# Fitting a nanobody to a putative pre-16S rRNA nuclease

How does one binder satisfy a surface where greasy side chains sit beside acids, bases and exposed backbone? Covering the greasy parts pays, but any polar group buried along the way needs a partner to replace its water. That is the problem posed by our target, a putative pre-16S rRNA nuclease from a Marinimicrobia bacterium. All structures and binding verdicts here are computed, not measured.

Target sequence: MSRILGVDYGERRIGLALSDPFGIIAKPLTVIDRKKTPDYLSAILETAKEKDVNKIVVGVPFTLKGEHSKQTDIVKNFIDELFTLGKIQIIPIDERLSSVAAERSLQLQGVKTGHEKGRVDETAAAIILQEYLDSQS

Starting nanobody: EVKLVESGGGLVQPGGSLRLSCAASGSGSDMFWMGWYRQTPGKQRDLVADITIYGGTNYGDSVKGRFTISRDNTKNTVYLQMNSLKPEDTAVYYCYGFSFSRGGYWGQGTQVTVSS

Predicted structure:
Amino acid sequence: MSRILGVDYGERRIGLALSDPFGIIAKPLTVIDRKKTPDYLSAILETAKEKDVNKIVVGVPFTLKGEHSKQTDIVKNFIDELFTLGKIQIIPIDERLSSVAAERSLQLQGVKTGHEKGRVDETAAAIILQEYLDSQS
Amino acid sequence: EVKLVESGGGLVQPGGSLRLSCAASGSGSDMFWMGWYRQTPGKQRDLVADITIYGGTNYGDSVKGRFTISRDNTKNTVYLQMNSLKPEDTAVYYCYGFSFSRGGYWGQGTQVTVSS
């Protein structure tokens, strides 16, 4: 009954989502504020242990042409570090192949507070994770 | 499962060159990105270089300008050209990569020794 963790990594905030034990439904879990939690890699790994997670899915942003941006490389480095430290399987997802970018944009319309932006981030994590789960059926 | 096999390591004099290869094979071996970390005894692994299937590259600061990573997607193989080698480049070089379908993998490592 292992779960899957979805991650929307950002420089300020990291959105987390969690699957049910049967891998059918993804739901937003929480957001990590990196200013409040400098050791966010450990926080993610502790969450994974607490929730019986055996796999982490991470969205990777590319430009529309498939080129690297600064954010692309930041997320790749995060994935590499997490994989090295956690000894837990990580599946990178090309966000151009997902609805997450369009949905994130719609949800940010009118959003003004960091708390509201955090909910967008955990929702984006859930979208990434849900699309992964649907691809496994 | 995905298997990563490194080759090309060995002993070389300072200022010399080596070329490492890493081939990915097995079920689900379509690699999103591949590259190398290196490790000296008692230290953590450090990024050397990686390259995505789209051709984007990333290099560790200590190897920029001396090392070049490249990729042959038809062979699922990456190459690391290491020029102007220094004694501090001595390490075990581990190929690594992330499959689209299977996630992350490490190779067994290959020794590179730079010594006179």
């Amino acid at each position: 009954m292992s779960r899957i963790l979805g991650v929307d990594y950002g420089e300020r905030r990291i959105g987390l989502a969690l699957s049910d034990p049967f891998g059918i439904i993804a739901k937003p879990l929480t957001v990590i504020d990196r200013k409040k939690t400098p050791d966010y890699l450990s926080a993610i790994l502790e969450t994974a242990k607490e929730k019986d997670v055996n796999k982490i899915v991470v969205g990777v942003p590319f430009t529309l042409k498939g080129e690297h941006s600064k954010q692309t490389d930041i997320v790749k480095n995060f994935i590499d570090e997490l994989f090295t430290l956690g000894k837990i399987q990580i599946i990178p997802i090309d966000e151009r192949l997902s609805s997450v970018a369009a949905e994130r944009s719609l949800q940010l319309q009118g959003v003004k507070t960091g708390h509201e932006k955090g909910r967008v981030d955990e929702t984006a994590a859930a979208i990434i994770l849900q699309e992964y789960l649907d691809s496994q059926s | 499962e995905v298997k990563l096999v490194e080759s090309g390591g060995g002993l070389v004099q300072p200022g010399g060159s080596l070329r490492l290869s890493c081939a990915a094979s097995g079920s689900g071996s379509d690699m999103f990105w591949m590259g190398w970390y290196r490790q000296t005894p008692g230290k953590q692994r450090d990024l050397v270089a990686d390259i995505t299937i789209y051709g984007g590259t990333n290099y560790g600061d200590s190897v920029k300008g001396r090392f070049t990573i490249s990729r042959d997607n038809t062979k699922n193989t990456v190459y690391l050209q290491m020029n102007s080698l220094k004694p501090e480049d001595t390490a075990v070089y581990y190929c690594y990569g992330f499959s689209f379908s299977r996630g992350g993998y490490w190779g067994q490592g290959t020794q590179v020794t730079v010594s006179s």

Numbering runs sequentially along each chain, without an antibody scheme. Each step alters the nanobody and is compared with the current lead, initially the starting design.

## Step 1: N58->S and F98->W

Tell me whether N58->S with F98->W affects binding.

Result: It seems to; predicted binding weakens sharply.

In the lead, CDR2's N58 hydrogen-bonds to target N77, and CDR3's F98 rests against target I79, F83, I90 and P92. The variant finds no reliable placement. Serine may fall short of its partner, or tryptophan may crowd the hydrophobic patch.

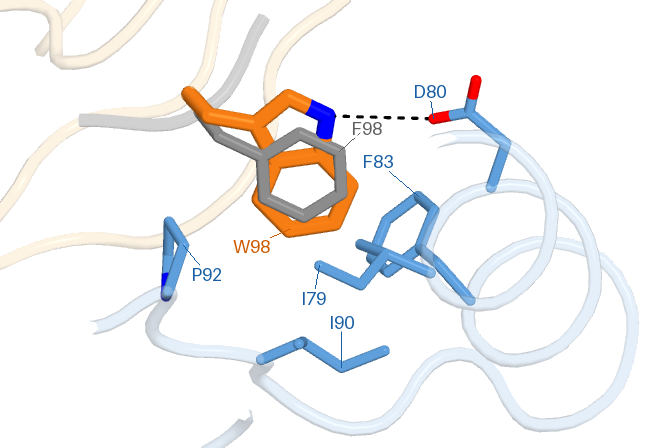
F98->W near target I79, F83, I90 and P92, with the old side chain gray, the new one orange and target residues blue. Here and below, any dashes link polar atoms that lie close in one sampled model; the text goes by what most predictions agree on, which may be fewer bonds.

## Step 2: F98->E and G104->L

True or false: relative to the current lead, F98->E with G104->L would favor binding.

Result: False; the pair is predicted to disfavor it heavily.

Glutamate brings charge to F98's greasy patch, while leucine adds bulk where CDR3's G104 makes a backbone hydrogen bond to target Q89. Either could explain why no dependable pose emerges.

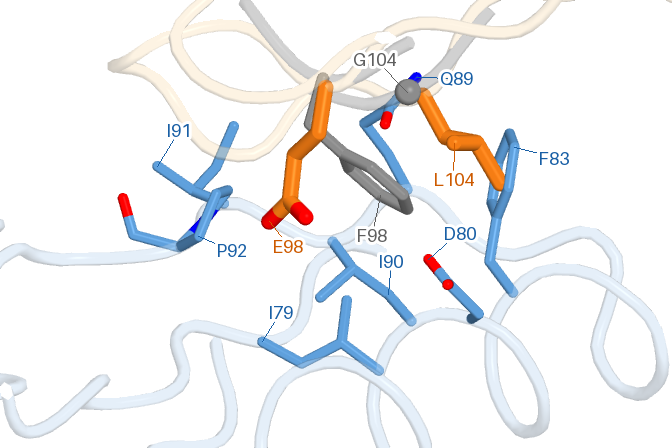
F98->E and G104->L overlaid on the lead's pose, near target F83, Q89 and I90.

## Step 3: F100->I and G104->F

Would F100->I with G104->F make a stronger or a weaker candidate?

Result: Much weaker, the prediction says.

CDR3's F100 only grazes target I91 here, so suspicion leans toward putting a ring on G104, beside target Q89. With two changes and no trustworthy pose, that remains a guess.

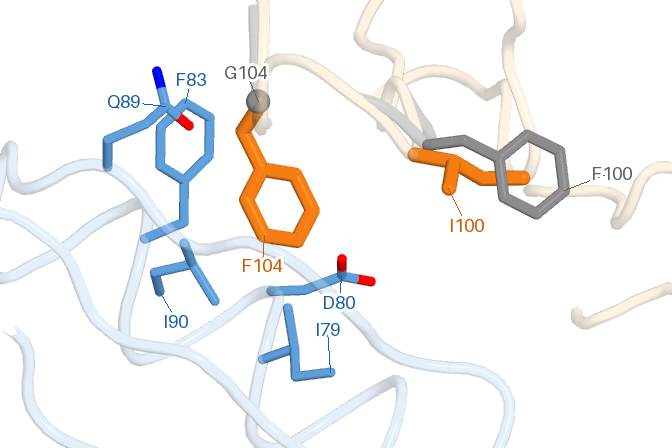
F100->I and G104->F overlaid on the lead's pose, near target F83, Q89 and I90.

## Step 4: G56->N and F98->W

Predict the consequence of G56->N with F98->W for target engagement.

Result: Probably far weaker engagement.

G56 in CDR2 merely brushes target H68. The variant cannot be placed with confidence, and it shares F98->W with step 1. That suggests indole fits the hydrophobic patch poorly, although neither step tests it alone.

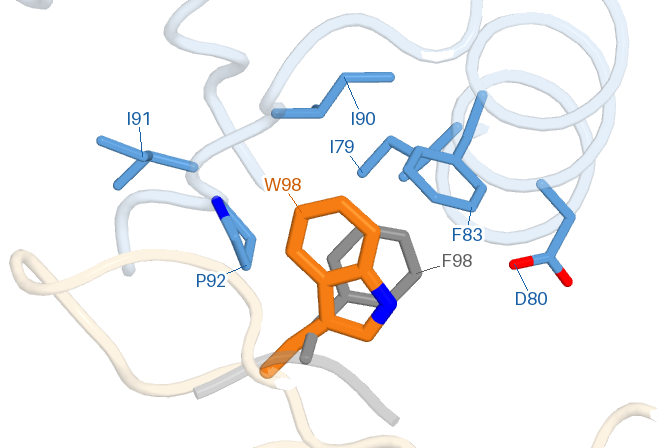
F98->W among target I79, F83, I90 and P92.

## Step 5: W33->Q and Y54->F

Tell me whether W33->Q with Y54->F changes binding.

Result: It appears to; modelled binding falls steeply.

CDR1's W33 lies against target K76, I79 and P92 and hydrogen-bonds to D80. CDR2's Y54 touches target F62 and hydrogen-bonds to R96. Glutamine gives up the broad ring, phenylalanine gives up the hydroxyl, and no convincing complex remains to separate their effects.

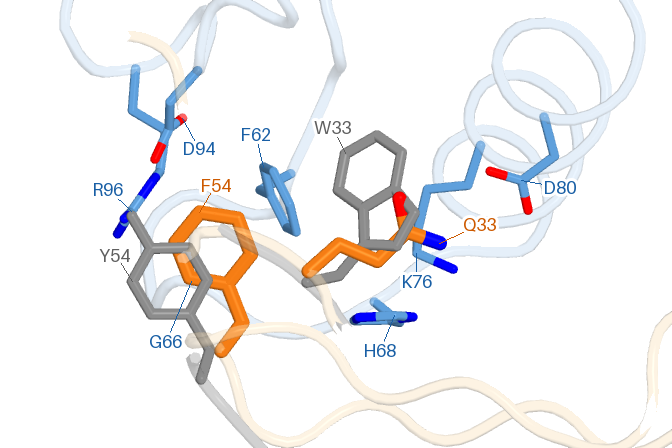
W33->Q and Y54->F overlaid on the lead's pose, near target F62, K76, D80 and R96.

## Step 6: Y54->K and Y96->D

True or false: Y54->K with Y96->D would favor binding.

Result: False; binding is expected to suffer greatly.

The nanobody's Y96, in CDR3, packs against target D80 and hydrogen-bonds to it. Aspartate there would face another acid, while lysine at 54 would approach target R96. Two like-charge encounters plausibly explain the lack of a settled pose.

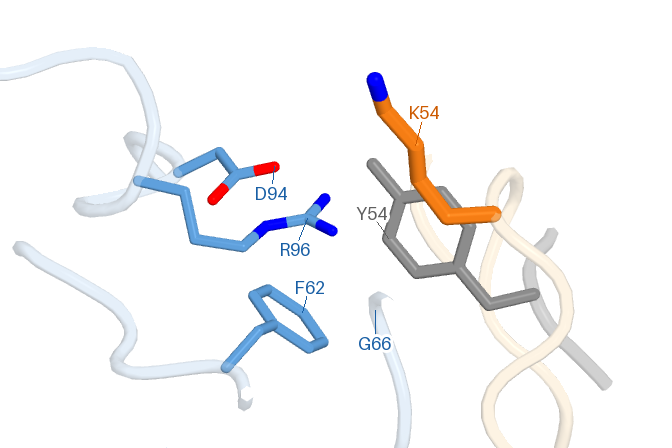
Y54->K near target F62, D94 and R96.

## Step 7: F98->R

Would the F98->R variant be a stronger or a weaker candidate?

Result: Far weaker, by prediction.

This substitution alone leaves no credible pose. Arginine puts a charge against target I79, F83, I90 and P92, which offer little to replace its water. Taken with the glutamate and tryptophan variants, this suggests the patch wants a nonpolar group of about phenylalanine's size.

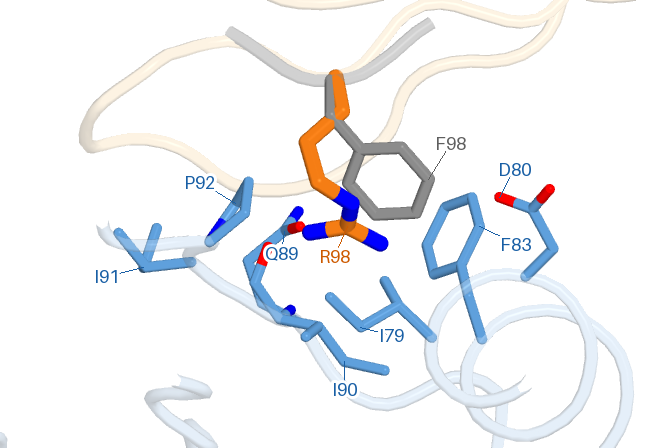
F98->R overlaid on the lead's pose, near target I79, F83, I90 and P92.

## Step 8: G104->Y

Predict what G104->Y does to target engagement.

Result: Engagement probably becomes much weaker.

Glycine bonds to target Q89 through its backbone, and tyrosine alone is enough to leave the complex unresolved. A side chain may obstruct that close approach or forbid the loop's shape, which would also fit the leucine and phenylalanine variants.

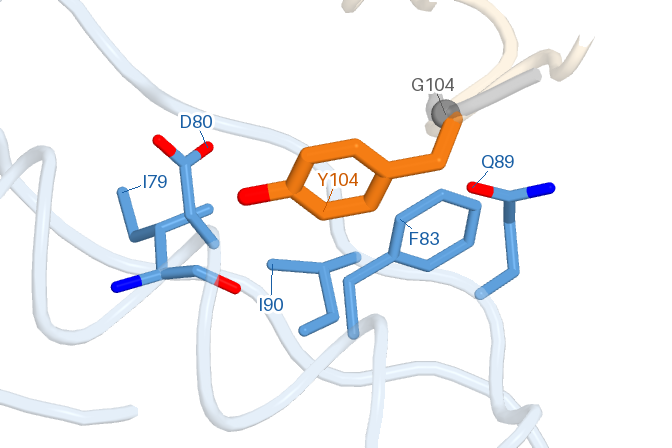
G104->Y overlaid on the lead's pose, near target F83, Q89 and I90.

## Step 9: F100->D and Y105->H

Tell me whether F100->D with Y105->H affects binding.

Result: It seems to; computed binding is much poorer.

The nanobody docks differently. Instead of grazing target I91, residue 100 packs against Q89 and I91, hydrogen-bonds to Q89 and pairs backbones with I90. In CDR3, Y105's faint touch on target F83 gives way to no lasting contact. Local gains evidently need not improve the whole interface.

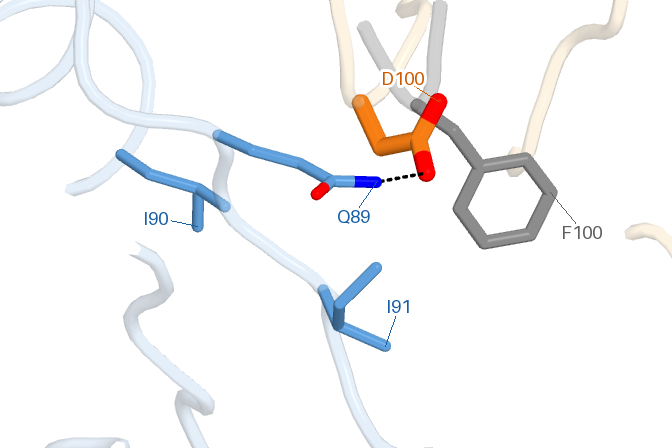
F100->D near target Q89, I90 and I91, with the old binder overlaid on the new pose.

## Step 10: N58->K and R102->Y

True or false: N58->K with R102->Y would favor binding.

Result: True; predicted binding improves, and this becomes the current lead.

K58 keeps the hydrogen bond to target N77, and CDR3's Y102 skims target Q89 and I91 just as arginine did. Elsewhere, the nanobody's G104 gains a backbone pairing with target I90, while Y54 loses its packing against target F62. CDR3 may sit better along the target's strand, but the contacts cannot tell us which substitution helps.

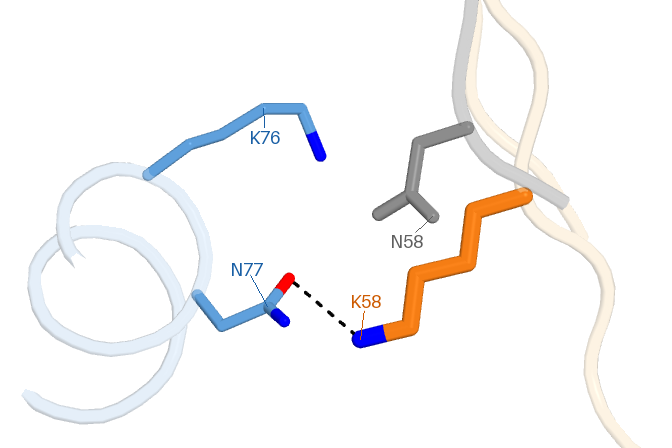
N58->K beside target K76 and N77.

## Step 11: T52->D

Would T52->D make a stronger or a weaker candidate?

Result: Stronger, the model suggests, so it joins the current lead.

In CDR2, threonine leans on target H68 and K76. Aspartate hydrogen-bonds to H68 and forms a salt bridge with K76. These polar partners seem to outweigh two costs: the target's acidic D73 is close, and the nanobody's D50 loses its own bridge to K76.

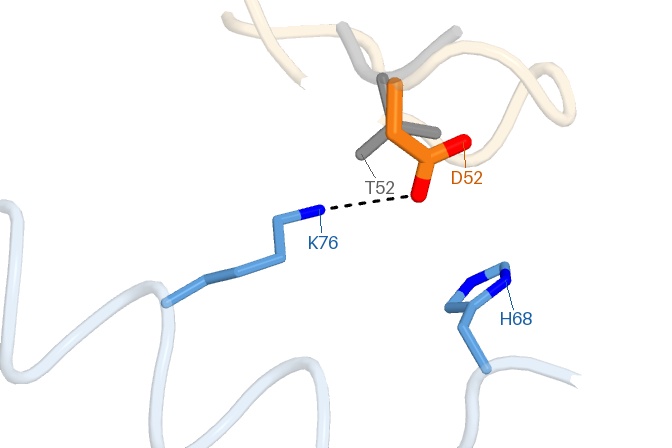
T52->D beside target H68 and K76.

## Step 12: F32->Y and S101->W

Predict the consequence of F32->Y with S101->W.

Result: Probably stronger engagement; both carry forward into the current lead.

CDR1's Y32 retains phenylalanine's packing against target F62 and adds packing and a hydrogen bond with H68. CDR3's W101 keeps serine's backbone pairing with target P92 while spreading over I93, Y132 and S135. Each adds contact while preserving the old, so either may contribute.

Meanwhile, the nanobody's D52 now packs against target H68, which Y54 leaves. D52 also moves away from target D73 and loses its bridge to K76, so that bridge appears dispensable.

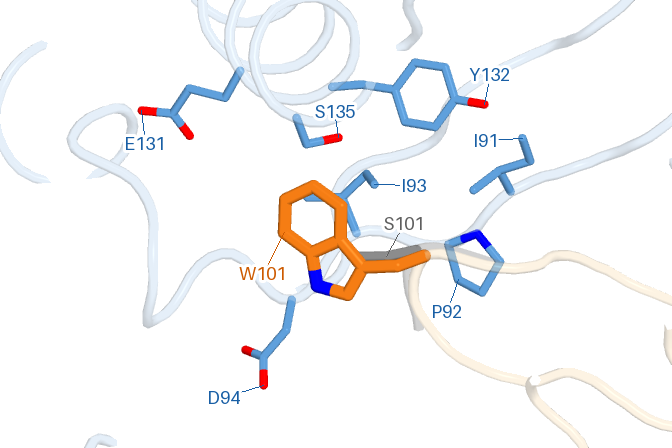
S101->W near target P92, I93, Y132 and S135.

## Step 13: D50->G and G103->L

Tell me whether D50->G with G103->L affects binding.

Result: It seems to; expected binding drops sharply.

In this lead, CDR2's D50 again forms a salt bridge with target K76, despite lying near D80. CDR3's G103 runs lightly along target residues Q89 to P92. Removing the bridge or crowding that strand could each account for the absence of a firm pose.

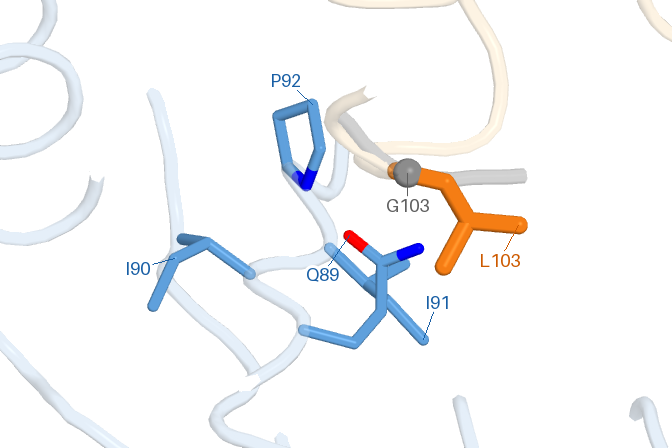
G103->L overlaid on the lead's pose, near target Q89, I90, I91 and P92.

## Step 14: F100->I and G104->Q

True or false: F100->I with G104->Q would favor binding.

Result: False; the prediction is far less favorable.

By now F100 nestles against target V60, F62, P92, I93 and D94, and G104's backbone bonds to both Q89 and I90. No reliable pose survives. Isoleucine may cover less surface, but glutamine, like the other replacements for G104, could be trouble enough.

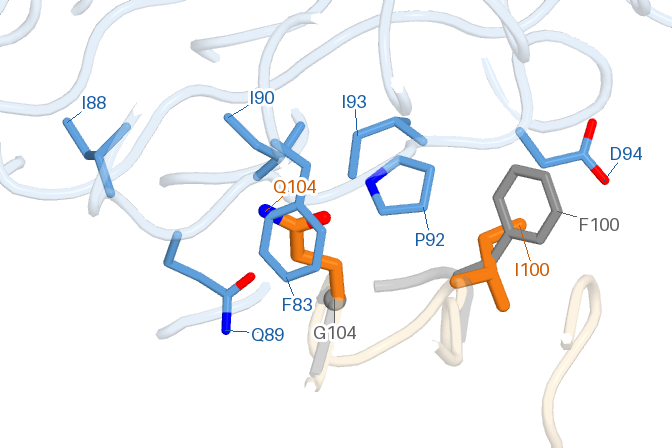
F100->I and G104->Q overlaid on the lead's pose, near target Q89, I90, P92 and I93.

## Step 15: F100->L and G103->E

Would F100->L with G103->E make a stronger or a weaker candidate?

Result: Much weaker, as modelled.

Leucine stays greasy but lacks F100's flat face, and glutamate adds bulk and charge where G103 skirts the target's strand. The placement is too uncertain to show which matters more.

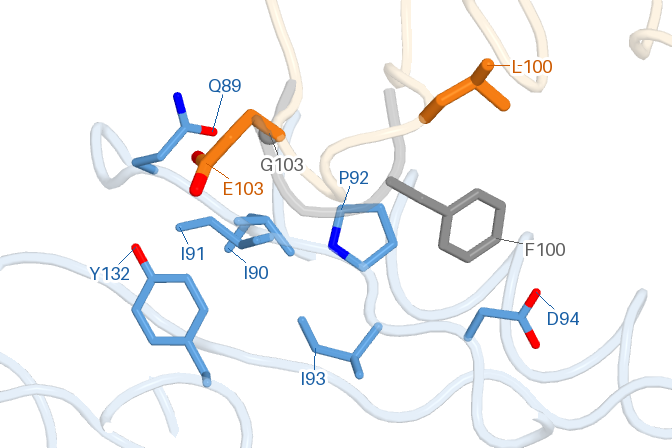
F100->L and G103->E overlaid on the lead's pose, near target I91, P92 and I93.

## Step 16: S99->N and F100->S

Predict how S99->N with F100->S changes target engagement.

Result: It probably weakens greatly.

The nanobody adopts another pose. CDR3's S99 lightly touches target P92, whereas asparagine holds no steady contact. Serine at 100 trades the ring's extensive packing for a backbone pairing with target I90. As in step 9, a small polar residue here accompanies redocking, hinting that the ring helps position the loop.

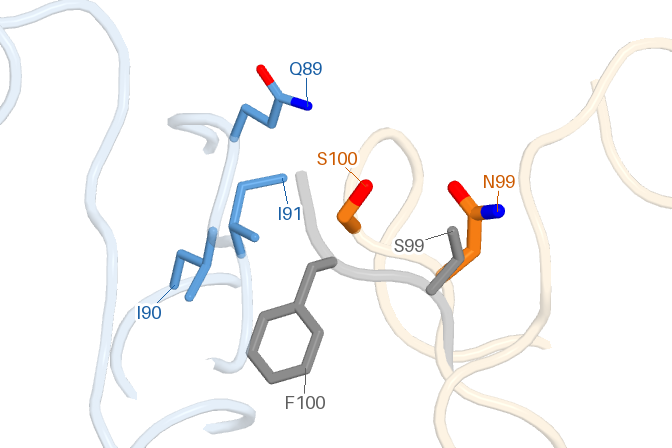
F100->S and S99->N near target Q89, I90 and I91, with the old binder overlaid on the new pose.

## Step 17: K58->R

Tell me whether K58->R affects binding.

Result: It seems to; predicted binding is far weaker.

Lysine hydrogen-bonds to target N77. Arginine instead lies against target D73 and K76, close to the latter's positive charge, and forms a salt bridge with D80. The nanobody's W33 loses its hydrogen bond to D80, framework Y37 leaves target T84, and D52 stops packing against target H68.

Y32 gains contacts along target P92 to D94, apparently too little compensation. Arginine may be competing with W33 for D80, so conserving charge does not conserve a residue's role.

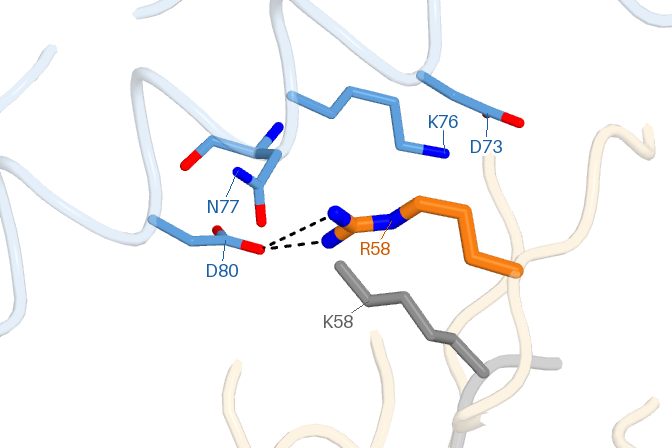
K58->R among target D73, K76, N77 and D80.

## Step 18: W33->I

True or false: W33->I would favor binding.

Result: False; it is predicted to disfavor binding strongly.

Tryptophan covers target K76, I79 and P92 and hydrogen-bonds to D80; isoleucine hardly reaches K76 and D80. The pose shifts, and although Y32 picks up target P92, the nanobody loses Y96's packing on D80, G104's bond to Q89 and framework W106's packing on T84. Considering glutamine too, the site seems to need both a broad surface and a hydrogen-bond donor.

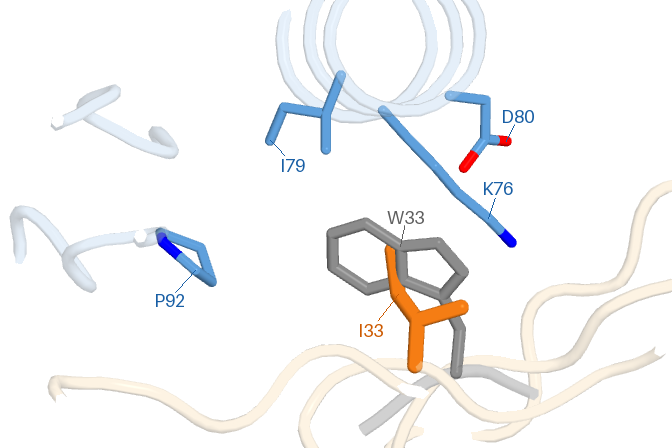
W33->I near target K76, I79, D80 and P92.

## What this target wants from a binder

The best design is the lead from step 12, carrying F32->Y, T52->D, N58->K, S101->W and R102->Y. Its interface is confidently modelled, and its predicted binding is far better than the starting nanobody's.

Final sequence: EVKLVESGGGLVQPGGSLRLSCAASGSGSDMYWMGWYRQTPGKQRDLVADIDIYGGTKYGDSVKGRFTISRDNTKNTVYLQMNSLKPEDTAVYYCYGFSFWYGGYWGQGTQVTVSS

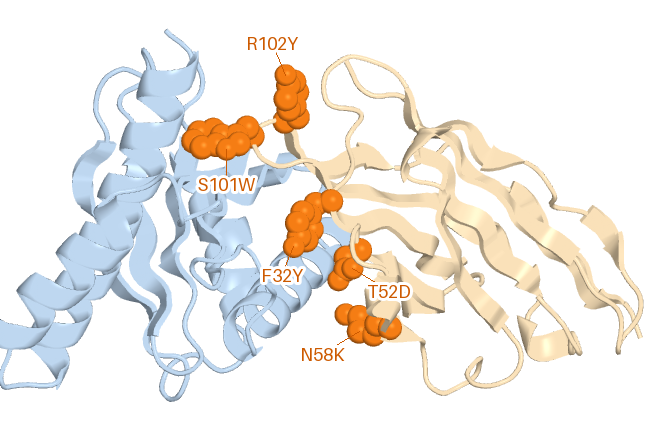
The final complex, with the target pale blue, the binder pale orange and side chains that differ from the start as orange spheres.

The predictions favor an aromatic core. Keep F98 against target I79, F83, I90 and P92, and W33 where it can both pack and bond to target D80. Around them, F100 covers target V60 and F62, W101 reaches I93 and Y132, and W106 rests on F83 and T84, though none of these three is tested alone.

They also favor well-matched polar partners: the binder's Y32 and D52 at target H68, D50 at K76, K58 at N77, and Y96 at D80. Position 104 appears to need glycine, whose backbone bonds to target Q89 and I90.

The clearest things to avoid are positive charge at 98, bulk at 104, a smaller side chain at 33 and arginine at 58. Paired substitutions also caution against glutamate or tryptophan at 98, enlarging G103 and giving up the ring at 100. Overall, the predictions favor extending the interface while leaving its existing anchors in place.